The target is the DNA repair protein RadC, from Pseudomonadota.

Target sequence: MGISITVADGVAPEAMSCAEEDRVIERAMQILDRRLFTREGSLLNPLQVGSYLKMKLAAVDHEVFAVVFLDNKHQILKFEVLFHGCINDVRVHPRQIIKRALAHNASALIVAHNHPSGCALPSEDDRRLTRHLKNALELMEMRLLDHIIVAAGSPLSMAERGML

Starting minibinder sequence: SPNAEDARTMELFVEWIHRKQGISKENLIIFVDILINAARKQGNKELEKAFEELKEKVKRWPPLQ

The two are predicted to dock like this:
């Protein structure tokens, strides 16, 4: 373990502490994606899925919609943030989700979005989107396993609530 | 070593989440357990041990205000 002061050329003093945080976050995401949650790092129970997604989205300060693409054994193929902005401003497009799922050769998906304002309860728009996405995926012989809402408290699984 | 550097990076990340995002120790312990299991499944004993040590550190952190 090397403890050293890293000098970054051209970094303003105020940006340096934020820049160090950003580098740590970026490296942590790379470690998660490339070393720890490869094909063999499957997330099979709701508690693990919720914790994983909460950590992957922890640094995001705005609403996003993200997808975990899974193979037929439910092992993680890829995590992607696909849409930025709240659901009421930027429509989540099942076509784009399906396009990415096909590109990754996914058999199943878990989707997530965050509520930075702190409430994990799904809106009616969340529920409608979830139903539409589930139906579209089934036509493509893919499964929507869950929709996880990430907030300040415990993440909410729509599947556990019977809303899938 | 690369494993020690990765473990340190994950410790800094977990600490940042706790302090800056207000995530409880209970949620962080669940996350660290996921990291331990991933390292174990890959046969990486050095990283697994480092994450087990991180779990014990998190247990000893003071609670959020």
């Amino acid at each position: 373990m090397g403890i050293s002061i890293t000098v970054a050329d051209g970094v303003a003093p105020e940006a340096m502490s934020c820049a160090e945080e950003d580098r740590v976050i970026e490296r942590a995401m790379q470690i998660l994606d490339r070393r720890l949650f490869t094909r063999e790092g499957s997330l099979l129970n709701p508690l693990q899925v919720g914790s994983y997604l909460k950590m992957k989205l922890a640094a995001v300060d705005h609403e996003v919609f993200a997808v975990v693409f899974l193979d037929n054994k439910h092992q993680i193929l890829k995590f992607e943030v696909l849409f930025h902005g709240c659901i009421n401003d930027v429509r989540v497009h099942p076509r784009q989700i399906i396009k990415r799922a096909l590109a990754h050769n996914a058999s199943a998906l878990i989707v997530a979005h965050n509520h930075p304002s702190g409430c994990a309860l799904p809106s009616e728009d969340d529920r409608r989107l979830t139903r539409h996405l589930k139906n579209a995926l089934e036509l493509m012989e893919m499964r929507l396993l869950d929709h996880i809402i990430v907030a300040a408290g415990s993440p909410l699984s729509m599947a556990e609530r019977g809303m899938l | 070593s690369p494993n020690a550097e990765d473990a340190r990076t994950m410790e800094l990340f977990v600490e940042w989440i706790h302090r800056k995002q207000g995530i409880s120790k209970e949620n962080l312990i669940i996350f660290v357990d996921i990291l331990i299991n991933a390292a174990r499944k890959q046969g990486n004993k050095e990283l697994e041990k480092a994450f087990e040590e991180l779990k014990e550190k998190v247990k000893r952190w003071p609670p959020l205000q």

All structures and binding outcomes here are computed predictions, with no experiment behind them.

## Mutant 1: binder positions 6 and 51

Given leucine in place of both Asp6 and Phe51, the mutant is expected to fall far short of the reference, the starting design, in binding RadC. Asp6, in the binder's first helix, lies against target Ile31 and forms a salt bridge with Arg35. Phe51, in the third helix, rests on target Leu36. The mutant cannot be placed reliably on the target. Losing the charge pair or the aromatic ring could be responsible, and the two effects cannot be separated.

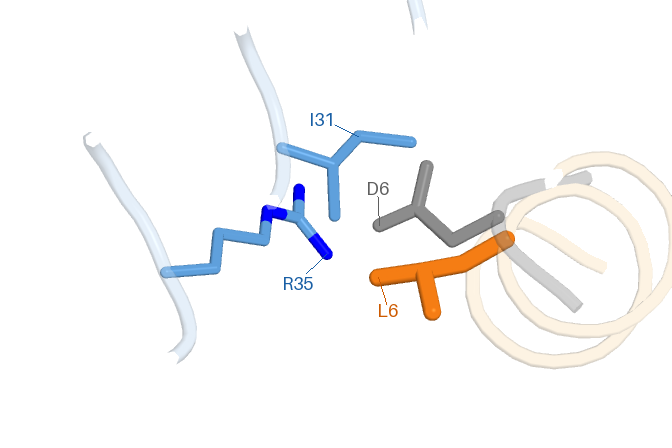
Leucine in place of Asp6 near target Ile31 and Arg35, with the old side chain gray, the new one orange and target residues blue. Each close-up shows one of several predicted models, with close polar atoms joined by dashes; the text follows the consensus of the predictions, so the two can differ.

## Mutant 2: binder position 63

Aspartate in place of Pro63; predicted affinity: flat. This loop position near the binder's end makes no lasting contact with RadC as either residue, so the added charge apparently has nothing to act on. The reference stays.

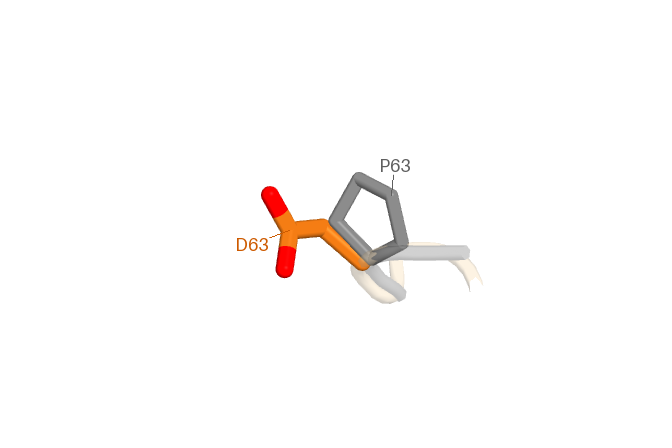
Aspartate in place of Pro63, with the old binder laid onto the new pose and no target residue close enough to draw.

## Mutant 3: binder position 31

What alanine in place of Phe31 does to predicted binding is essentially nothing. The ring, on the second helix, covers target Leu32 and Met55. Alanine keeps only Met55, while binder Trp16 picks up target Ala58. Despite its hydrophobic contacts, the ring seems dispensable in this setting. The reference keeps Phe31.

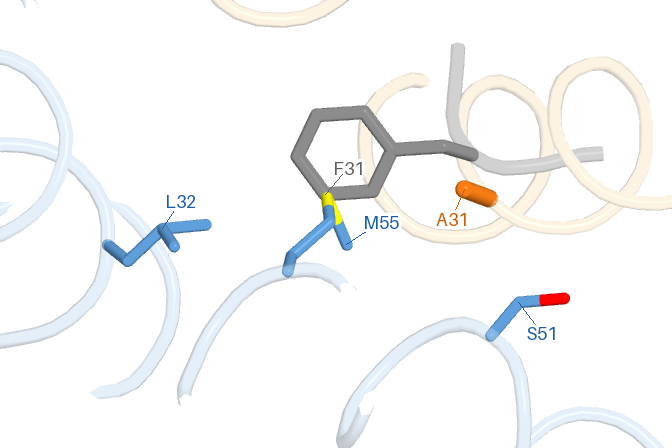
Alanine in place of Phe31, with target Leu32, Ser51 and Met55.

## Mutant 4: binder position 13

With lysine in place of Phe13, predicted binding suffers badly. From the first helix, Phe13 sits against a nonpolar patch formed by target Ile25, Ala28, Met29 and Met55. With lysine, no dependable binding arrangement emerges. The likely cause is that a charged, flexible chain is costly to bury there and cannot fill the space as the ring does. The change is dropped.

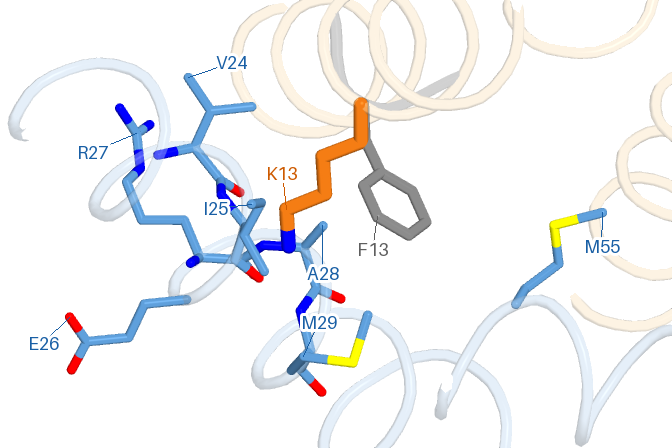
Lysine in place of Phe13, laid onto the earlier design's pose, with target residues including Ile25, Ala28, Met29 and Met55.

## Mutant 5: binder position 3

Given aspartate in place of Asn3, the mutant is expected to roughly equal the reference in binding. At the start of the first helix, a hydrogen bond to target Arg35 becomes a salt bridge, and binder Leu35 gains contact with target Phe37. Arg35 already pairs with binder Asp6, which may be why a second acid adds little. Asn3 stays.

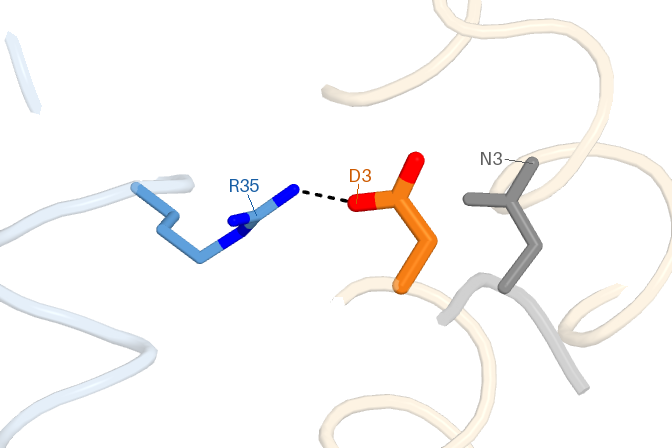
Aspartate in place of Asn3, beside target Arg35.

## Mutant 6: binder positions 21 and 38

Lysine in place of Gln21 and glutamine in place of Ala38; predicted affinity: up. At the end of the first helix, Gln21 only grazes target Ala58, and lysine grazes Ala58 and Ala59. On the second helix, Ala38 contacts target Leu36, while the longer glutamine also reaches Phe37. That wider coverage is a plausible source of the gain, but neither change is tested alone. Both enter the new reference.

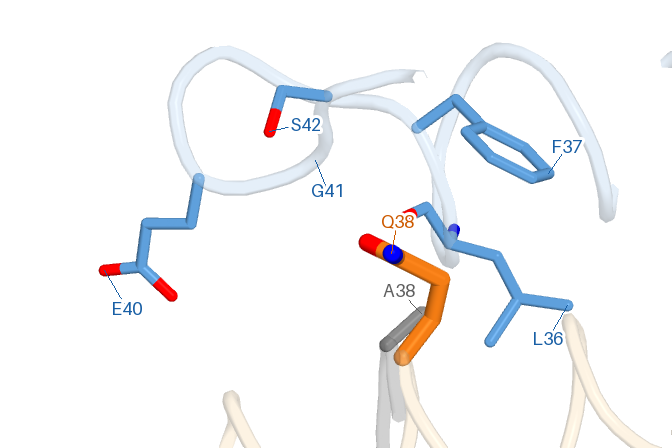
Glutamine in place of Ala38, with target Leu36, Phe37, Glu40, Gly41 and Ser42.

## Mutant 7: binder position 27

What glutamate in place of Asn27 does to predicted binding is improve it. Asn27, early in the second helix, merely brushes target Ser51, Lys54 and Met55. Glutamate is longer and negatively charged, and it forms a salt bridge with Lys54. Turning a loose approach into a charge pair probably accounts for the gain. This mutant becomes the reference.

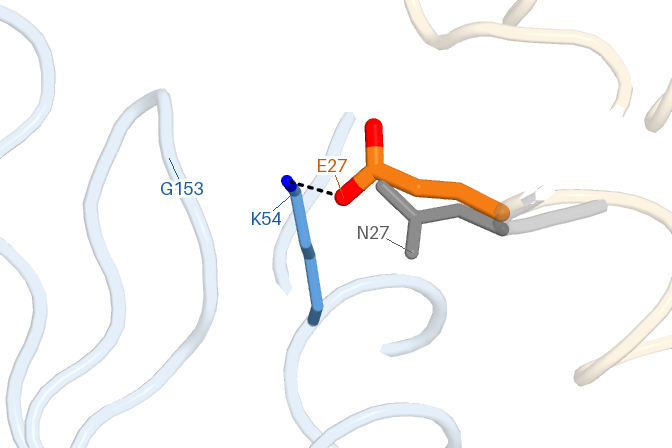
Glutamate in place of Asn27, with target Lys54 and Gly153.

## Mutant 8: binder position 38

As for lysine in place of Gln38, predicted binding is largely unaffected. In the current reference model, glutamine only skims target Leu36, Glu40, Gly41 and Ser42. Lysine lies against target Arg35 and Leu36 and hydrogen-bonds to target Thr38. The closer contact brings no benefit, though it suggests that either long, flexible polar chain can fit. Gln38 is retained.

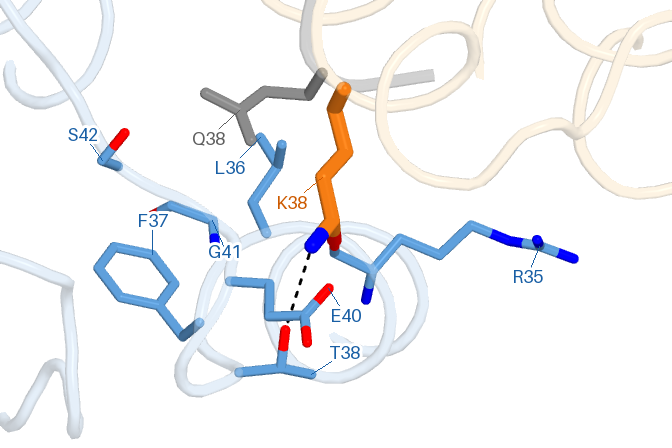
Lysine in place of Gln38, with target residues including Arg35, Leu36 and Thr38.

## Mutant 9: binder position 35

Given glutamate in place of Leu35, the mutant is expected to fall short of the reference in binding. This second-helix leucine lightly touches target Leu32 and Leu36. Glutamate engages target Arg35 through packing, a backbone hydrogen bond and a salt bridge. However, binder Asn3 and Asp6 lose their bonds to that arginine, and binder Lys20 loses its salt bridge with target Glu21. The new acid appears to compete for a partner already in use, and Leu35 stays.

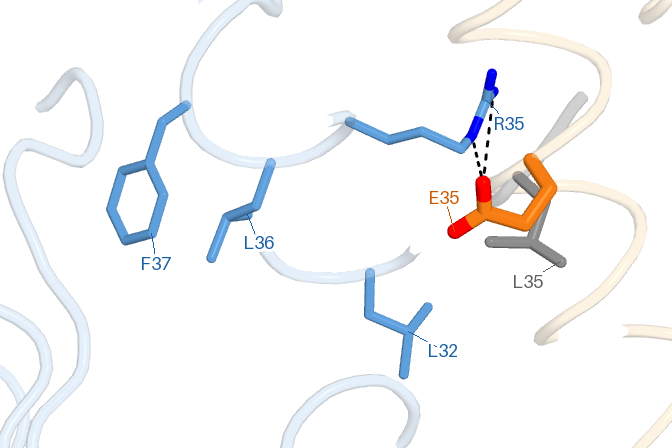
Glutamate in place of Leu35, with target Leu32, Arg35, Leu36 and Phe37.

## Mutant 10: binder position 37

Lysine in place of Asn37; predicted affinity: about level. Either side chain makes only glancing contact with target Gln48 from the second helix, so the added length and charge find no new partner. The reference is unchanged.

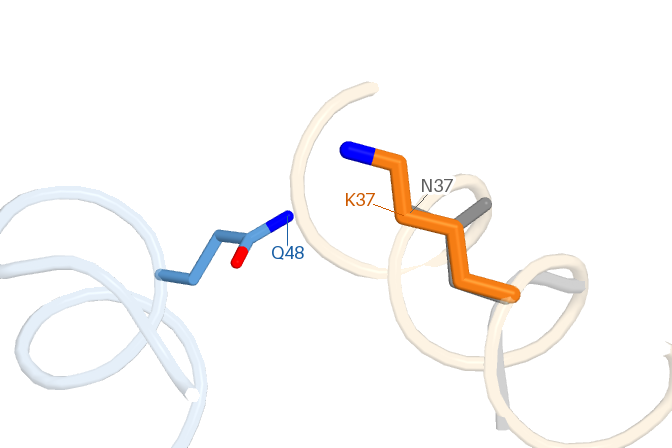
Lysine in place of Asn37, near target Gln48.

## Mutant 11: binder positions 34 and 47

What glutamate in place of Ile34, together with histidine in place of Leu47, does to predicted binding is reduce it. Ile34, on the second helix, presses against target Phe37 and Gln48. Glutamate keeps both contacts and adds a hydrogen bond to Gln48, while binder Glu27 settles against target Lys54. Position 47, on the third helix, stays marginal, brushing target Leu36 and, as histidine, Arg35 too. Burying an acid beside Phe37 may cost more than the bond returns, or histidine may disturb the binder's own packing. Neither change is kept.

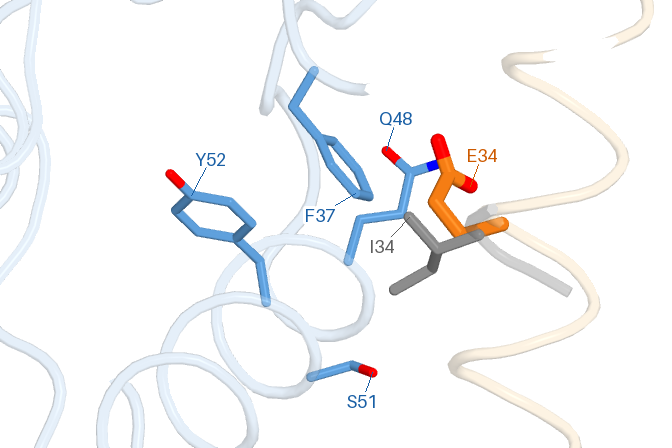
Glutamate in place of Ile34, with target Phe37, Gln48, Ser51 and Tyr52.

## Mutant 12: binder position 17

With methionine in place of Ile17, predicted binding holds about steady. Both nonpolar side chains reach from the first helix to target Met55 and Ala58, and in the mutant binder Trp16 also meets Ala58. Similar bulk and chemistry seem to give a similar interface. The reference stands.

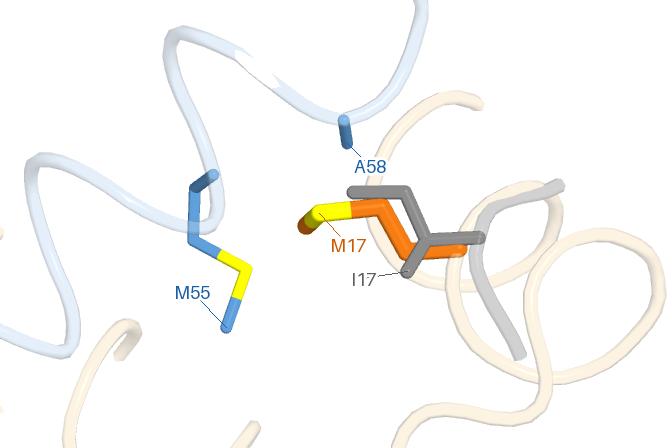
Methionine in place of Ile17, with target Met55 and Ala58.

## Mutant 13: binder position 17

Given alanine in place of Ile17, the mutant is expected to surpass the reference in binding. Alanine keeps target Met55 but no longer reaches Ala58, which binder Trp16 now contacts, and binder Glu27 closes against target Lys54. Meanwhile, Trp16 loses its hydrogen bond to target Glu21, and binder Ile23 leaves Met55.

A smaller side chain may let the surfaces settle together more comfortably. The contacts alone do not explain the gain, since Trp16 also reaches Ala58 in the methionine mutant. Ala17 is carried into the new reference.

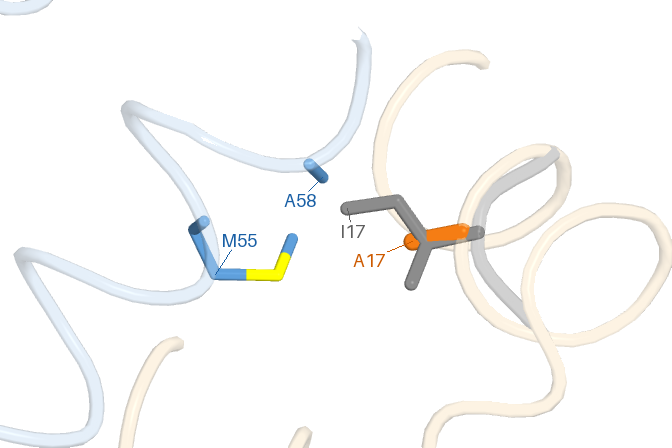
Alanine in place of Ile17, with target Met55 and Ala58.

## Mutant 14: binder position 14

Isoleucine in place of Val14; predicted affinity: flat. This first-helix position is only just within reach of target Met55 with either side chain. Binder Ile23 regains contact with Met55, without evident benefit, and Val14 remains.

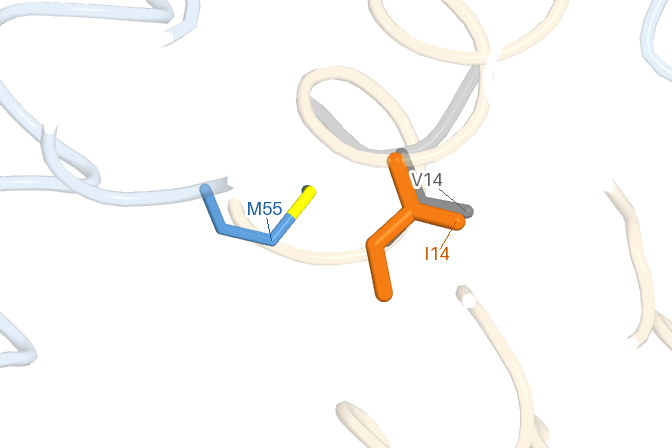
Isoleucine in place of Val14, near target Met55.

## Mutant 15: binder position 38

What histidine in place of Gln38 does to predicted binding is weaken it. In this reference, glutamine lies against target Leu36 and Phe37 and hydrogen-bonds to the backbone of Leu36 and Glu40. Histidine keeps the packing but trades the Glu40 bond for one to the Phe37 backbone. Binder Gln42 loses its bond to the Leu36 backbone, while binder Glu27 gains a backbone hydrogen bond with target Ser51. A rigid ring may fit this helix-to-loop junction less well than flexible glutamine or lysine. Gln38 stays.

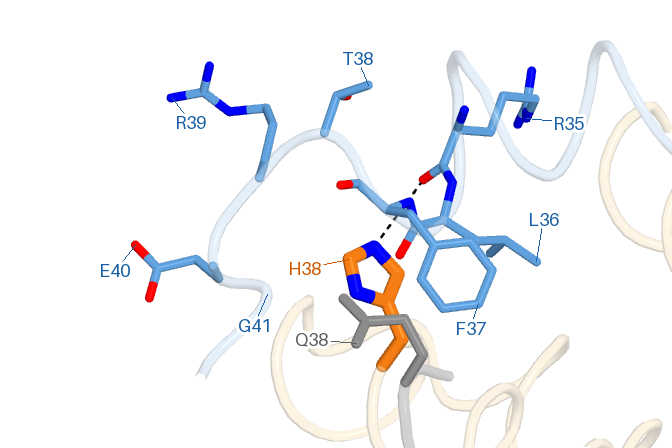
Histidine in place of Gln38, with target residues including Leu36, Phe37 and Glu40.

## Mutant 16: binder position 41

As for arginine in place of Lys41, predicted binding scarcely moves. Late in the second helix, lysine hydrogen-bonds to target Ser42 and the backbone of Glu40. Arginine keeps only the Ser42 bond, which suggests that the other is not critical here. The reference keeps Lys41.

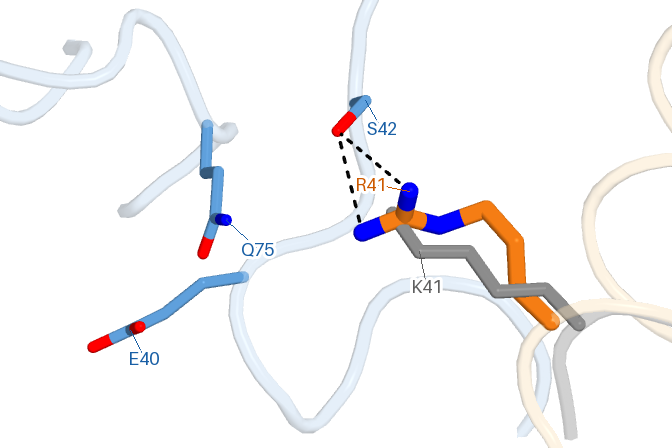
Arginine in place of Lys41, with target Glu40, Ser42 and Gln75.

## Mutant 17: binder positions 6 and 10

Given glutamate in place of Asp6 and alanine in place of Met10, the mutant is expected to bind far more weakly than the reference. Glutamate preserves the salt bridge with target Arg35 but loses Ile31. Met10, also on the first helix, spans target Ala28, Ile31 and Leu32, whereas alanine hardly reaches Leu32. Binder Asn3 loses its hydrogen bond to Arg35 and Gln42 its bond to the target Leu36 backbone, though binder Glu27 gains a backbone bond with target Ser51. Lost hydrophobic packing is a likely cause, but neither change is isolated. Both are dropped.

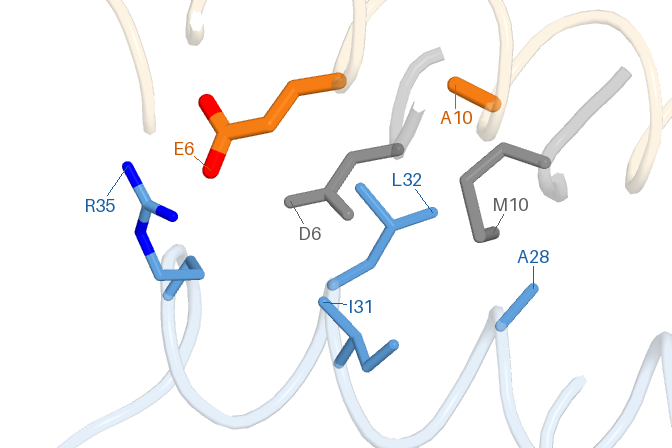
Glutamate in place of Asp6 and alanine in place of Met10, with target Ala28, Ile31, Leu32 and Arg35.

## Mutant 18: binder positions 13 and 51

Aspartate in place of Phe13 and methionine in place of Phe51; predicted affinity: sharply down. The changes remove the rings that contact target Ile25, Ala28, Met29 and Met55 from position 13, and Leu36 from position 51. No trustworthy model of the complex results. The earlier lysine mutant suggests that a charge at position 13 could suffice to cause this, leaving the methionine's share unknown. The reference stands.

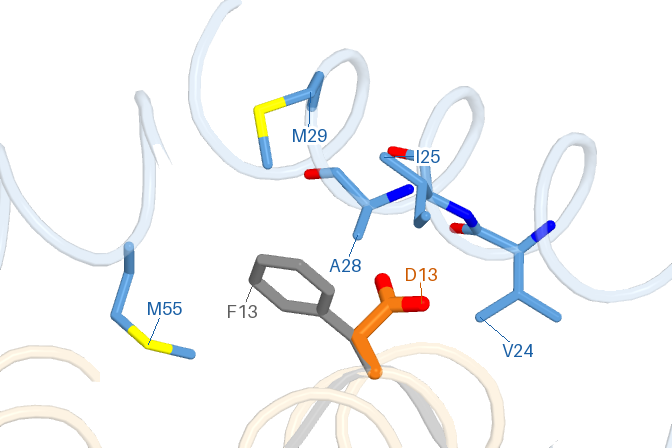
Aspartate in place of Phe13, laid onto the earlier design's pose, with target Val24, Ile25, Ala28, Met29 and Met55.

## Mutant 19: binder position 15

What histidine in place of Glu15 does to predicted binding is next to nothing. Glu15, on the first helix, has no persistent target partner. Histidine reaches target Pro13, but this peripheral contact appears to contribute little. Glu15 is kept.

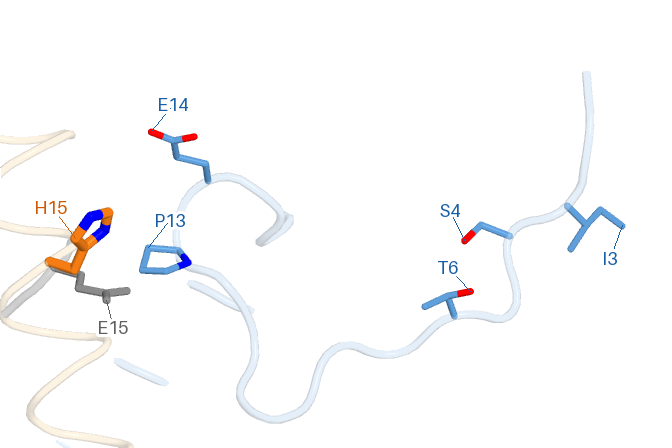
Histidine in place of Glu15, with target Ile3, Ser4, Thr6, Pro13 and Glu14.

## The final design

The best design overall is mutant 13, which carries alanine in place of Ile17, lysine in place of Gln21, glutamate in place of Asn27 and glutamine in place of Ala38. Its interface is modelled with confidence, and its predicted binding is far better than that of the starting design.

Final sequence: SPNAEDARTMELFVEWAHRKKGISKEELIIFVDILINQARKQGNKELEKAFEELKEKVKRWPPLQ

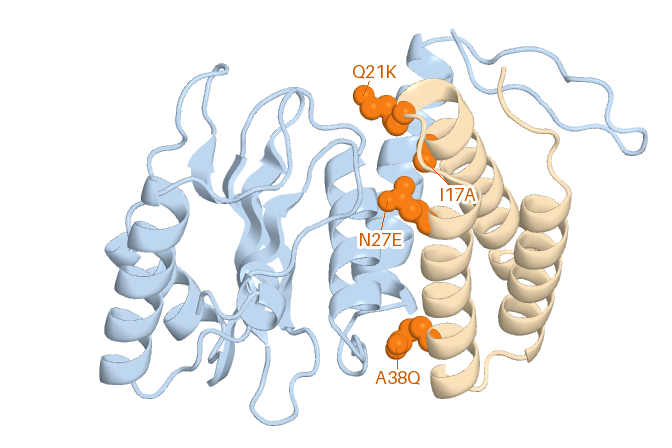
The whole final complex, with the target pale blue, the binder pale orange and the side chains that differ from the start as orange spheres.

## What RadC wants from a binder

The predictions favor a hydrophobic center, with binder Phe13 against target Ile25, Ala28, Met29 and Met55, and Met10 against Ala28, Ile31 and Leu32. Phe13 has the most direct support. Binder Met10, Ile34 and Phe51 are changed only in paired mutants, so keeping them large and nonpolar is a cautious choice. More bulk is not always preferred: alanine is tolerated at binder position 31 and does better than isoleucine or methionine at 17.

Around that center, the predictions favor polar residues matched to their partners. Binder Glu27 pairs with target Lys54, while binder Asn3 and Asp6 already serve target Arg35. A long, flexible polar side chain such as glutamine suits binder position 38, beside target Leu36, Phe37 and Glu40. The substitutions tried at binder positions 3, 14, 15, 37, 41 and 63 make little difference.

The predictions argue against a charge at binder position 13, histidine at 38, and an acid at 35 that draws target Arg35 away from its existing partners. An added salt bridge or hydrogen bond is no guarantee of better predicted binding, so each needs weighing against the contacts it displaces.